Engineer: The target is a BlaI/MecI/CopY family transcriptional regulator.

Target sequence: MARKRTKGFTEREAEILSILWDMGQASVADIRKRLIGSPTASTVRTLLTVMAGRGFVADDGTGYAKLYHAKIDKQAGQHSALKRLIDTVFGGSTEDMLLRLMEEEDVDIERLKKLRRKLDEMGK

Starting binder: MKKIFEIIEKLEKGNFSVEELLELLDEAYEEMEKERKKYKDKSEEGEESLFIIKVLRAILKKNPNNPTAFEQTIDQAIEVLSSFSVLMLSN

The predicted pose of the binder on its target:
Amino acid sequence: MARKRTKGFTEREAEILSILWDMGQASVADIRKRLIGSPTASTVRTLLTVMAGRGFVADDGTGYAKLYHAKIDKQAGQHSALKRLIDTVFGGSTEDMLLRLMEEEDVDIERLKKLRRKLDEMGK
Amino acid sequence: MKKIFEIIEKLEKGNFSVEELLELLDEAYEEMEKERKKYKDKSEEGEESLFIIKVLRAILKKNPNNPTAFEQTIDQAIEVLSSFSVLMLSN
């Protein structure tokens, strides 16, 4: 299968996601009030529409006065990145990753072991 | 935070060598340290983000001719930096 390049957040998208993570869910009016520069409701709706198309947010389906929530888990993104790399490069073997990285001077082995334990807990 | 988003954009383009990607990861690490200090972030999540960038760099350096490692390092760096940006803005 062809791989698609991951899309990162723009600054405005990151602001909106931070608001949604803090509030759980929010209306356009709520988001608008918290954004730097206080953009118009129309501008915020356009941004949310683009973000929904990119898979970052979803609405509650109410049609009018919609409430939006983030689809991306605040904590899962960081550990998911490393887990996918292990799966694709090391065949899913965190032990193989650790063995290969143990001799790297700029990688703290104790922190690497801690990260391994966190990844193992996620796999359960 | 402007520099973090600029690095994300460069990673998305993907038209660079392995050596250039290693330099981007070094730049990302430095900017993340600056942003953590600016936002007074002491969270475990912030510390882990920095460490994951170092791990991605080490993996790429150990596998410089592996196109899967190259592409995955780009993708994962984008995800880490994106999550990091929201973490900082939430402080």
């Amino acid at each position: 299968m062809a791989r698609k390049r991951t899309k990162g957040f723009t600054e405005r998208e990151a602001e909106i996601l931070s608001i949604l993570w803090d509030m759980g869910q929010a209306s356009v009016a709520d988001i608008r009030k918290r954004l730097i520069g206080s953009p118009t409701a129309s501008t915020v709706r356009t941004l949310l529409t683009v973000m929904a198309g990119r898979g970052f947010v979803a609405d509650d389906g109410t049609g009018y006065a919609k409430l939006y929530h983030a689809k991306i888990d605040k904590q899962a993104g960081q550990h998911s990145a490393l887990k996918r790399l292990i799966d694709t490069v090391f065949g899913g073997s965190t032990e193989d990753m650790l063995l290969r990285l143990m001799e790297e001077e700029d990688v703290d082995i104790e922190r690497l072991k801690k990260l391994r334990r966190k990844l193992d807990e996620m796999g359960k | 935070m402007k520099k973090i988003f600029e690095i994300i954009e460069k990673l998305e383009k993907g038209n660079f060598s392995v050596e250039e990607l290693l330099e981007l990861l070094d730049e990302a690490y430095e900017e993340m340290e600056k942003e953590r200090k600016k936002y007074k972030d002491k969270s475990e999540e912030g510390e882990e983000s920095l460490f994951i960038i170092k791990v991605l760099r080490a993996i790429l350096k150990k596998n410089p001719n592996n196109p899967t490692a190259f592409e995955q390092t780009i993708d994962q760096a984008i995800e880490v930096l994106s999550s990091f940006s929201v973490l900082m803005l939430s402080n």

Analyst: Every structure and binding outcome here is predicted by modelling, not measured.

Engineer: What do the binder changes E48Q in helix 3 and S82L in helix 4 do?

Analyst: They are predicted to weaken binding greatly, so the starting design remains the reference. Binder E48 originally forms a salt bridge with target K118, and S82 hydrogen-bonds to the backbone of target F9. Glutamine removes the charge and leucine the hydroxyl, but the candidate cannot be placed reliably, leaving the cause open.

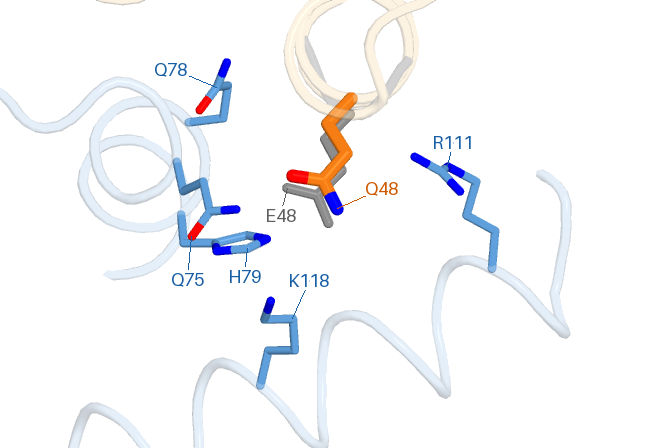
E48Q near target H79 and K118, with the old side chain gray, the new one orange and target residues blue. In every panel, a dashed line is a polar contact in that particular model; some don't hold up in repeat predictions, and the text doesn't count them.

Engineer: How about F5H in helix 1 with E71Q in helix 4?

Analyst: This candidate comes out behind in the prediction. In the reference, F5 rests against target T10, E11 and A14, while E71 pairs with target R5. A more polar ring or the lost charge could matter, but the new arrangement is too uncertain to tell.

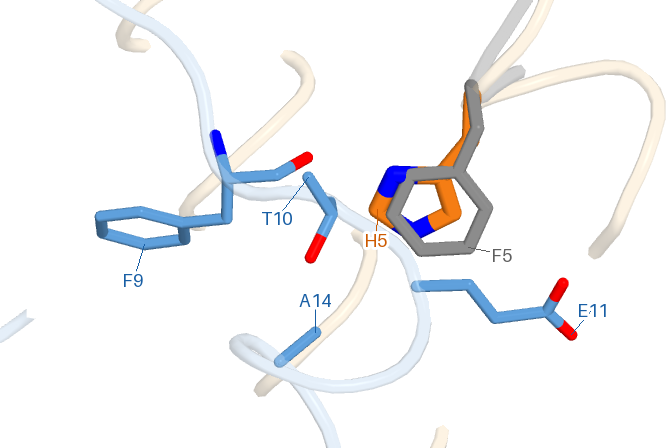
F5H beside target T10, E11 and A14.

Engineer: And D75Y with F84T, both in helix 4?

Analyst: Predicted binding is sharply reduced. Binder D75 has a salt bridge to target R3 and hydrogen bonding to T6, whereas binder F84 has no consistent partner. Tyrosine may fit that polar site poorly, though without a dependable structure neither change can be blamed.

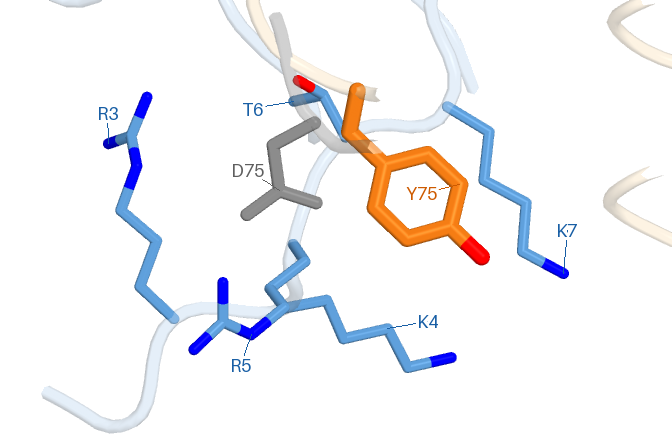
D75Y with target R3, R5 and T6.

Engineer: What happens with F51Q in helix 3?

Analyst: Predicted binding is essentially unchanged, and the reference keeps F51. The ring lies against target V107, R111, L112 and L115. Glutamine still touches R111 and hydrogen-bonds to the backbone of target D108, which may offset the lost hydrophobic contact.

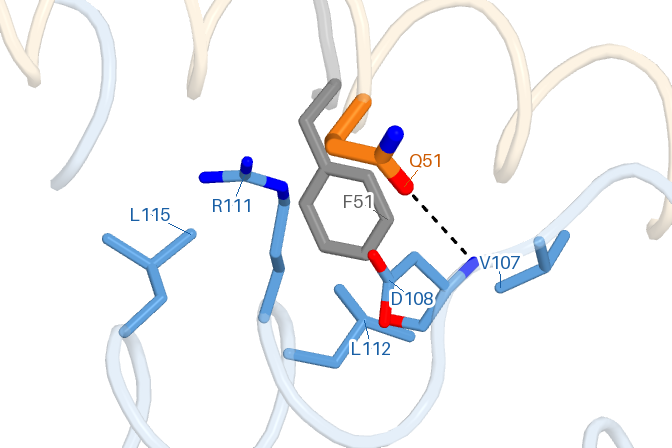
F51Q among target V107, D108, R111, L112 and L115.

Engineer: What about S82N?

Analyst: It is predicted to strengthen binding and becomes the reference. Asparagine keeps serine's hydrogen bond to the target's F9 backbone, also bonds to the K7 backbone and touches G8. Its longer amide side chain probably reaches more of this loop's exposed main chain.

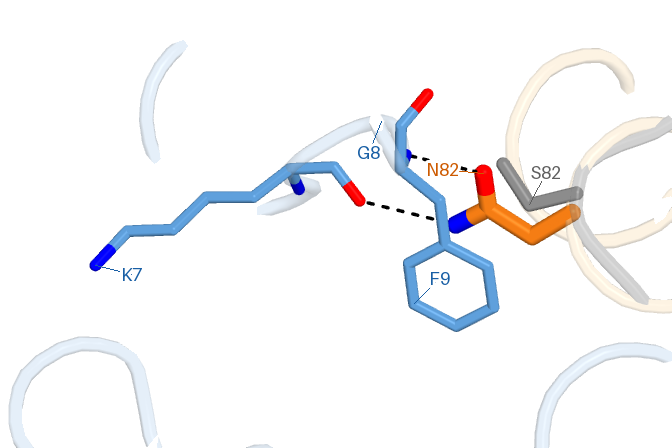
S82N alongside target K7, G8 and F9.

Engineer: How does N63A, in a binder loop, fare?

Analyst: It is a poorer predicted binder. N63 only grazes target V89, and alanine makes no lasting contact. Elsewhere, binder I59 loses target L101 amid other shifts. Asparagine might help shape the loop, but its direct contacts do not explain the result.

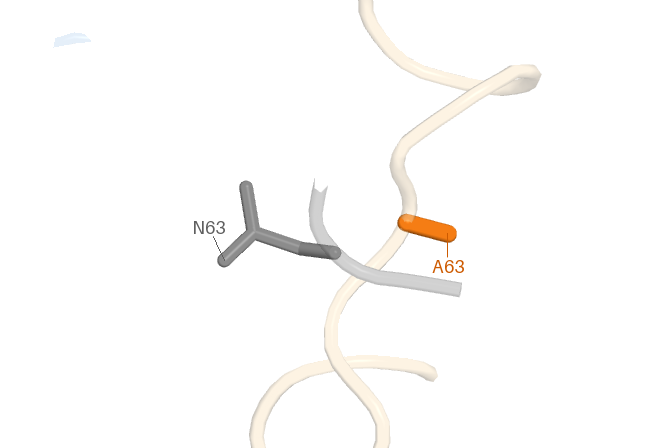
N63A, with the old binder laid onto the new pose and no target residue close enough to draw.

Engineer: And E12F in helix 1 with L89I in helix 4?

Analyst: The pair comes out far behind in the prediction. Binder E12 hydrogen-bonds to the backbone of target G8; phenylalanine gives that up and lies along target R5, T6 and K7. Either residue at binder position 89 touches target A14 and E15. That makes E12F the likelier cause, though it is not isolated.

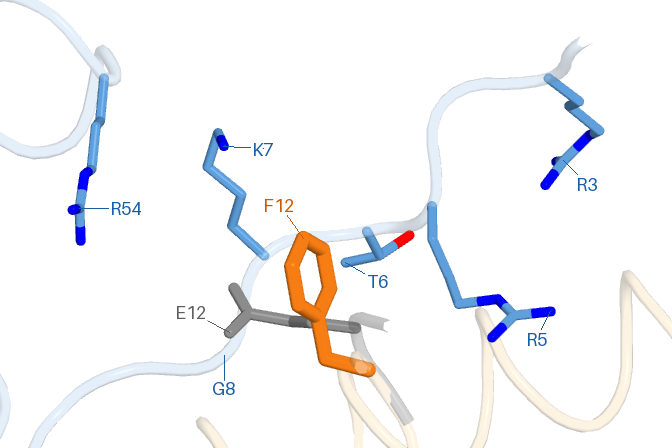
E12F near target R5, T6, K7 and G8.

Engineer: What do D75E and V80Y do in helix 4?

Analyst: They are predicted to impair binding severely. Binder E75 retains a hydrogen bond to target T6 but loses the R3 salt bridge. Y80, like valine, touches target Q78, and adds a bond to its backbone. The bulky ring may unsettle the fit between helices, but the changes are confounded.

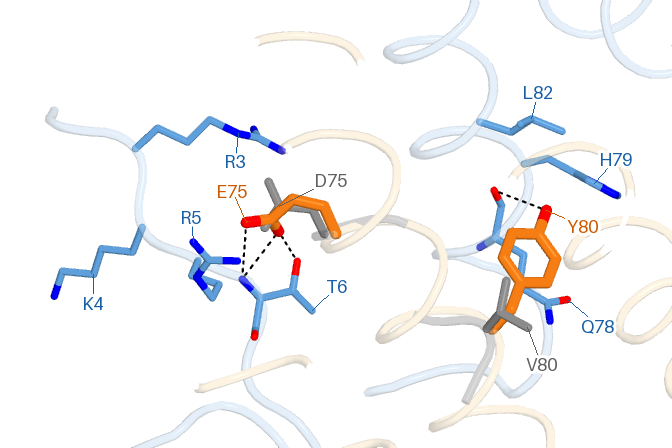
D75E and V80Y with target R3, T6 and Q78.

Engineer: How about Q76L, on the same helix?

Analyst: Predicted binding is improved, making this the reference. Glutamine hydrogen-bonds to the backbone of target Q78 and L82. Leucine forgoes that bonding yet still sits against target Q78, A81 and L82. This largely nonpolar patch plausibly favors a side chain that sheds water more easily.

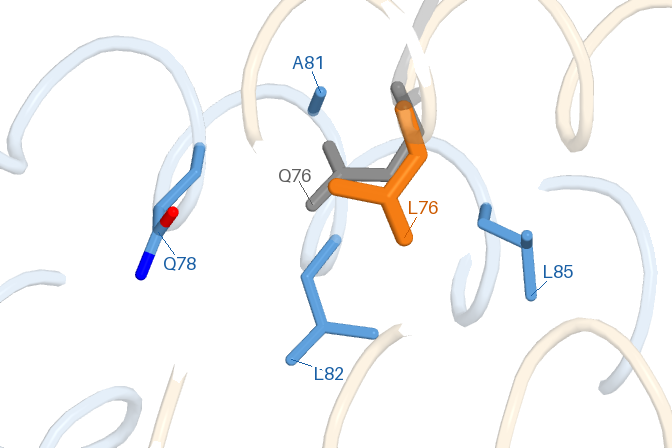
Q76L against target Q78, A81 and L82.

Engineer: What does E48Q do alone?

Analyst: Predicted binding stays about level, so E48 is retained. Glutamine trades the salt bridge to target K118 and hydrogen bonds to Q75, Q78 and H79 for a hydrogen bond to target R111. This tolerance casts suspicion on S82L in the earlier pair, although the background differs.

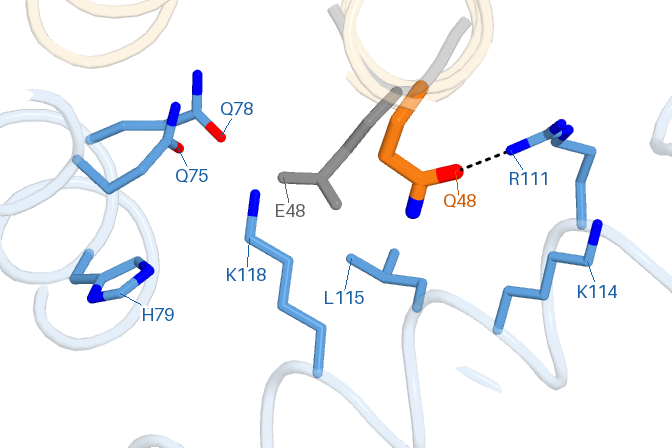
E48Q amid target Q75, Q78, H79, R111 and K118.

Engineer: And D75E alone?

Analyst: It roughly ties with the reference in the prediction and is not adopted. Both acids pair with target R5 here, and glutamate adds hydrogen bonding to T6 without evident benefit. Either length seems acceptable, which points toward V80Y as the earlier problem.

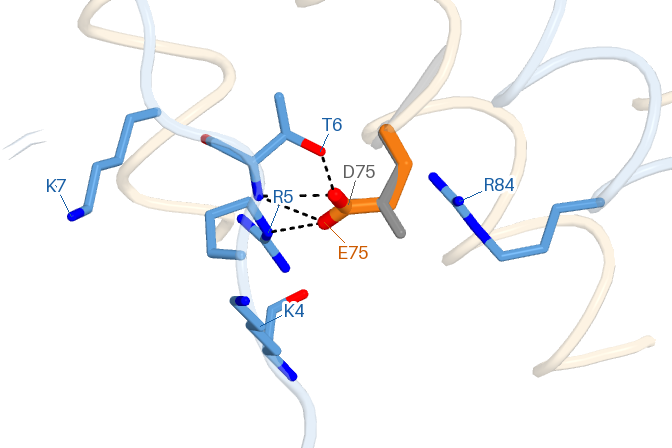
D75E beside target R5 and T6.

Engineer: What about A58G in helix 3 with S85N in helix 4?

Analyst: This is a much poorer predicted binder. A58 lightly brushes target L101, E104 and V107, and glycine loses V107. Binder S85 skims target F9 and A14, while asparagine has no stable partner. Such faint contacts hardly explain the drop; glycine may destabilize the helix.

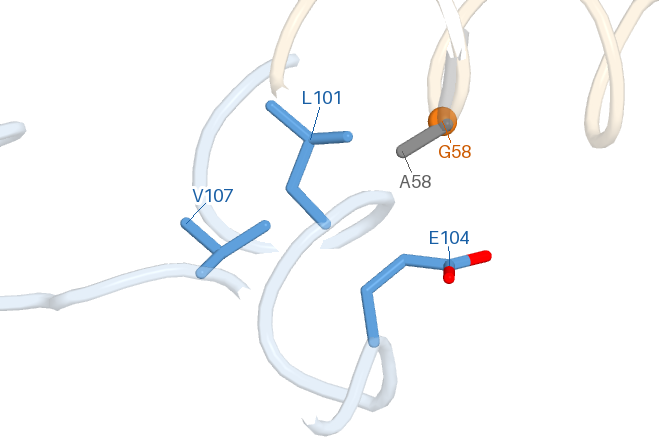
A58G near target L101, E104 and V107.

Engineer: How does I52E in helix 3 compare?

Analyst: It is predicted to weaken binding greatly. Isoleucine's close contact with target Q78 becomes a hydrogen bond, while binder E48 loses its own bond to that residue. The new bond probably cannot repay the cost of putting a charge in a hydrophobic side chain's place.

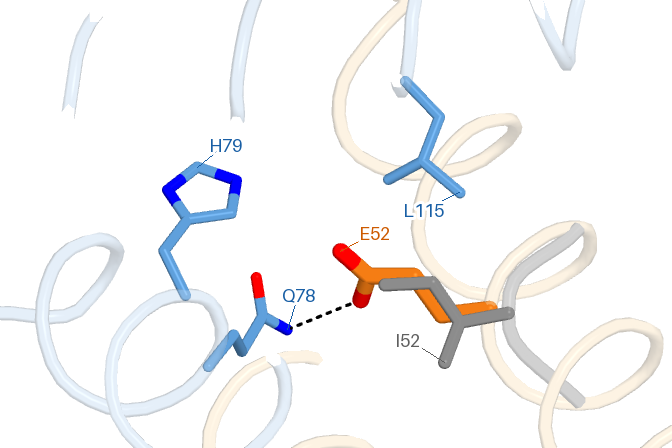
I52E with target Q78, H79 and L115.

Engineer: And A69D in helix 4?

Analyst: Predicted binding is reduced. Alanine nestles against target V89, and aspartate loses that contact. A carboxylate is presumably a poor neighbor for valine's hydrocarbon side chain.

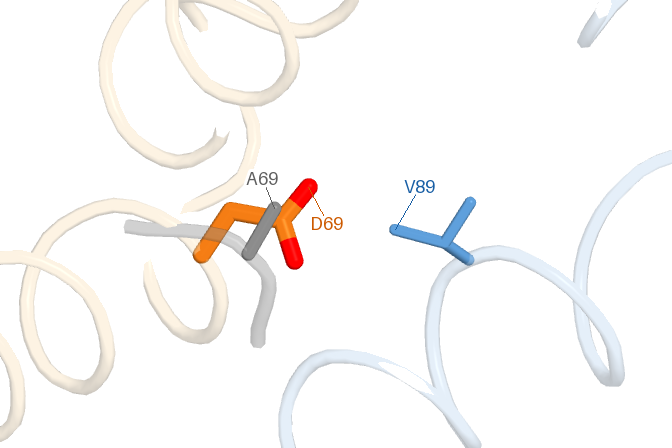
A69D beside target V89.

Engineer: What happens with E47Q in helix 3 and V80T?

Analyst: The candidate comes out ahead in the prediction and becomes the reference. Binder Q47 settles against target R111, which glutamate scarcely reaches. T80 hydrogen-bonds to target Q78 where valine simply touches it, offering a hydroxyl at similar size. Either change, or both, could supply the gain.

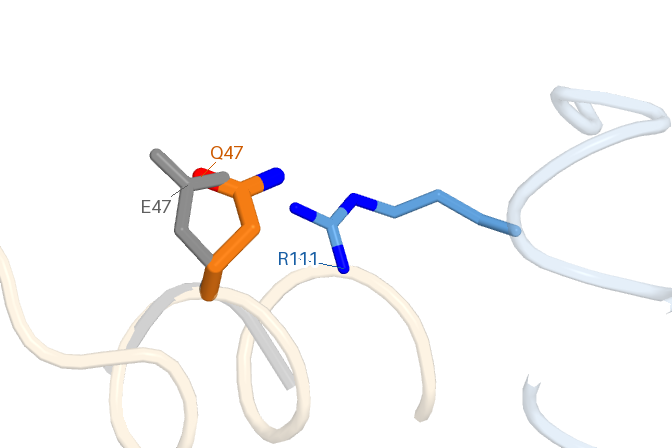
E47Q next to target R111.

Engineer: How about F51W with N82S?

Analyst: They are predicted to impair binding, so neither is kept. Tryptophan loses phenylalanine's contacts with target V107, D108, R111, L112 and L115. Serine still bonds to the target's F9 backbone but lets go of K7 and G8. Undoing the earlier gain could suffice, so tryptophan's share is unclear.

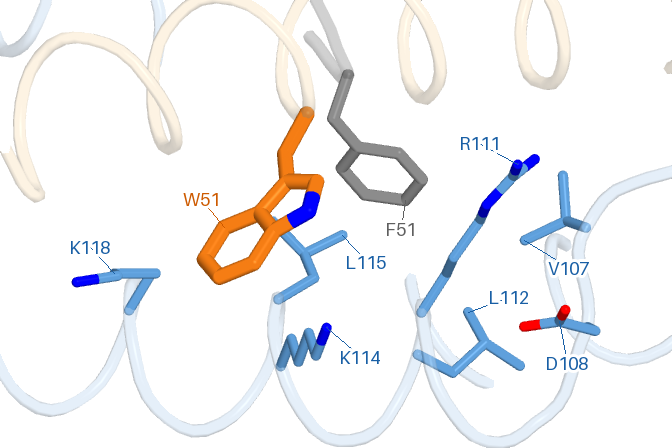
F51W near target V107, R111, L112 and L115.

Engineer: Which design is best overall?

Analyst: The one carrying E47Q, Q76L, V80T and S82N. It is a far better predicted binder than the start, with a confidently modelled interface.

Final binder: MKKIFEIIEKLEKGNFSVEELLELLDEAYEEMEKERKKYKDKSEEGQESLFIIKVLRAILKKNPNNPTAFEQTIDLAIETLNSFSVLMLSN

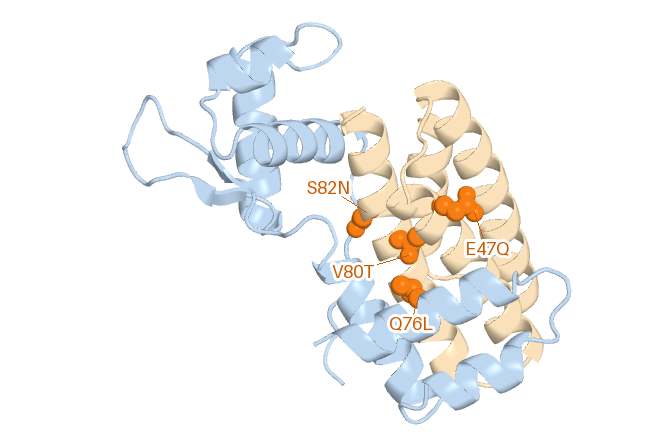
The final complex, with the target pale blue, the binder pale orange and side chains that differ from the start as orange spheres.

Engineer: What does this target want from a binder?

Analyst: The predictions favor a helix 4 that matches each patch it crosses. The clearest evidence supports asparagine at binder position 82 for the target's K7 to F9 backbone, and leucine at 76 for target A81 and L82. Alanine at 69 suits target V89, and either acid serves at 75. Threonine at 80 and glutamine at 47 are favored as a pair, meeting target Q78 and R111.

On helix 3, the predictions favor hydrophobic isoleucine at 52, while 48 and 51 each tolerate glutamine. The modelled interface also uses binder F5 against target F9 and A14, and binder E12 at the target's G8 backbone. Binder I59 and V86 cover hydrophobic patches around target F90 and W21, respectively, though neither is varied.

Acids at binder positions 52 and 69 are disfavored. On weaker evidence from paired changes, so are aromatic rings at 12 and 80, leucine at 82 and glycine at 58. An added hydrogen bond alone does not guarantee better predicted binding.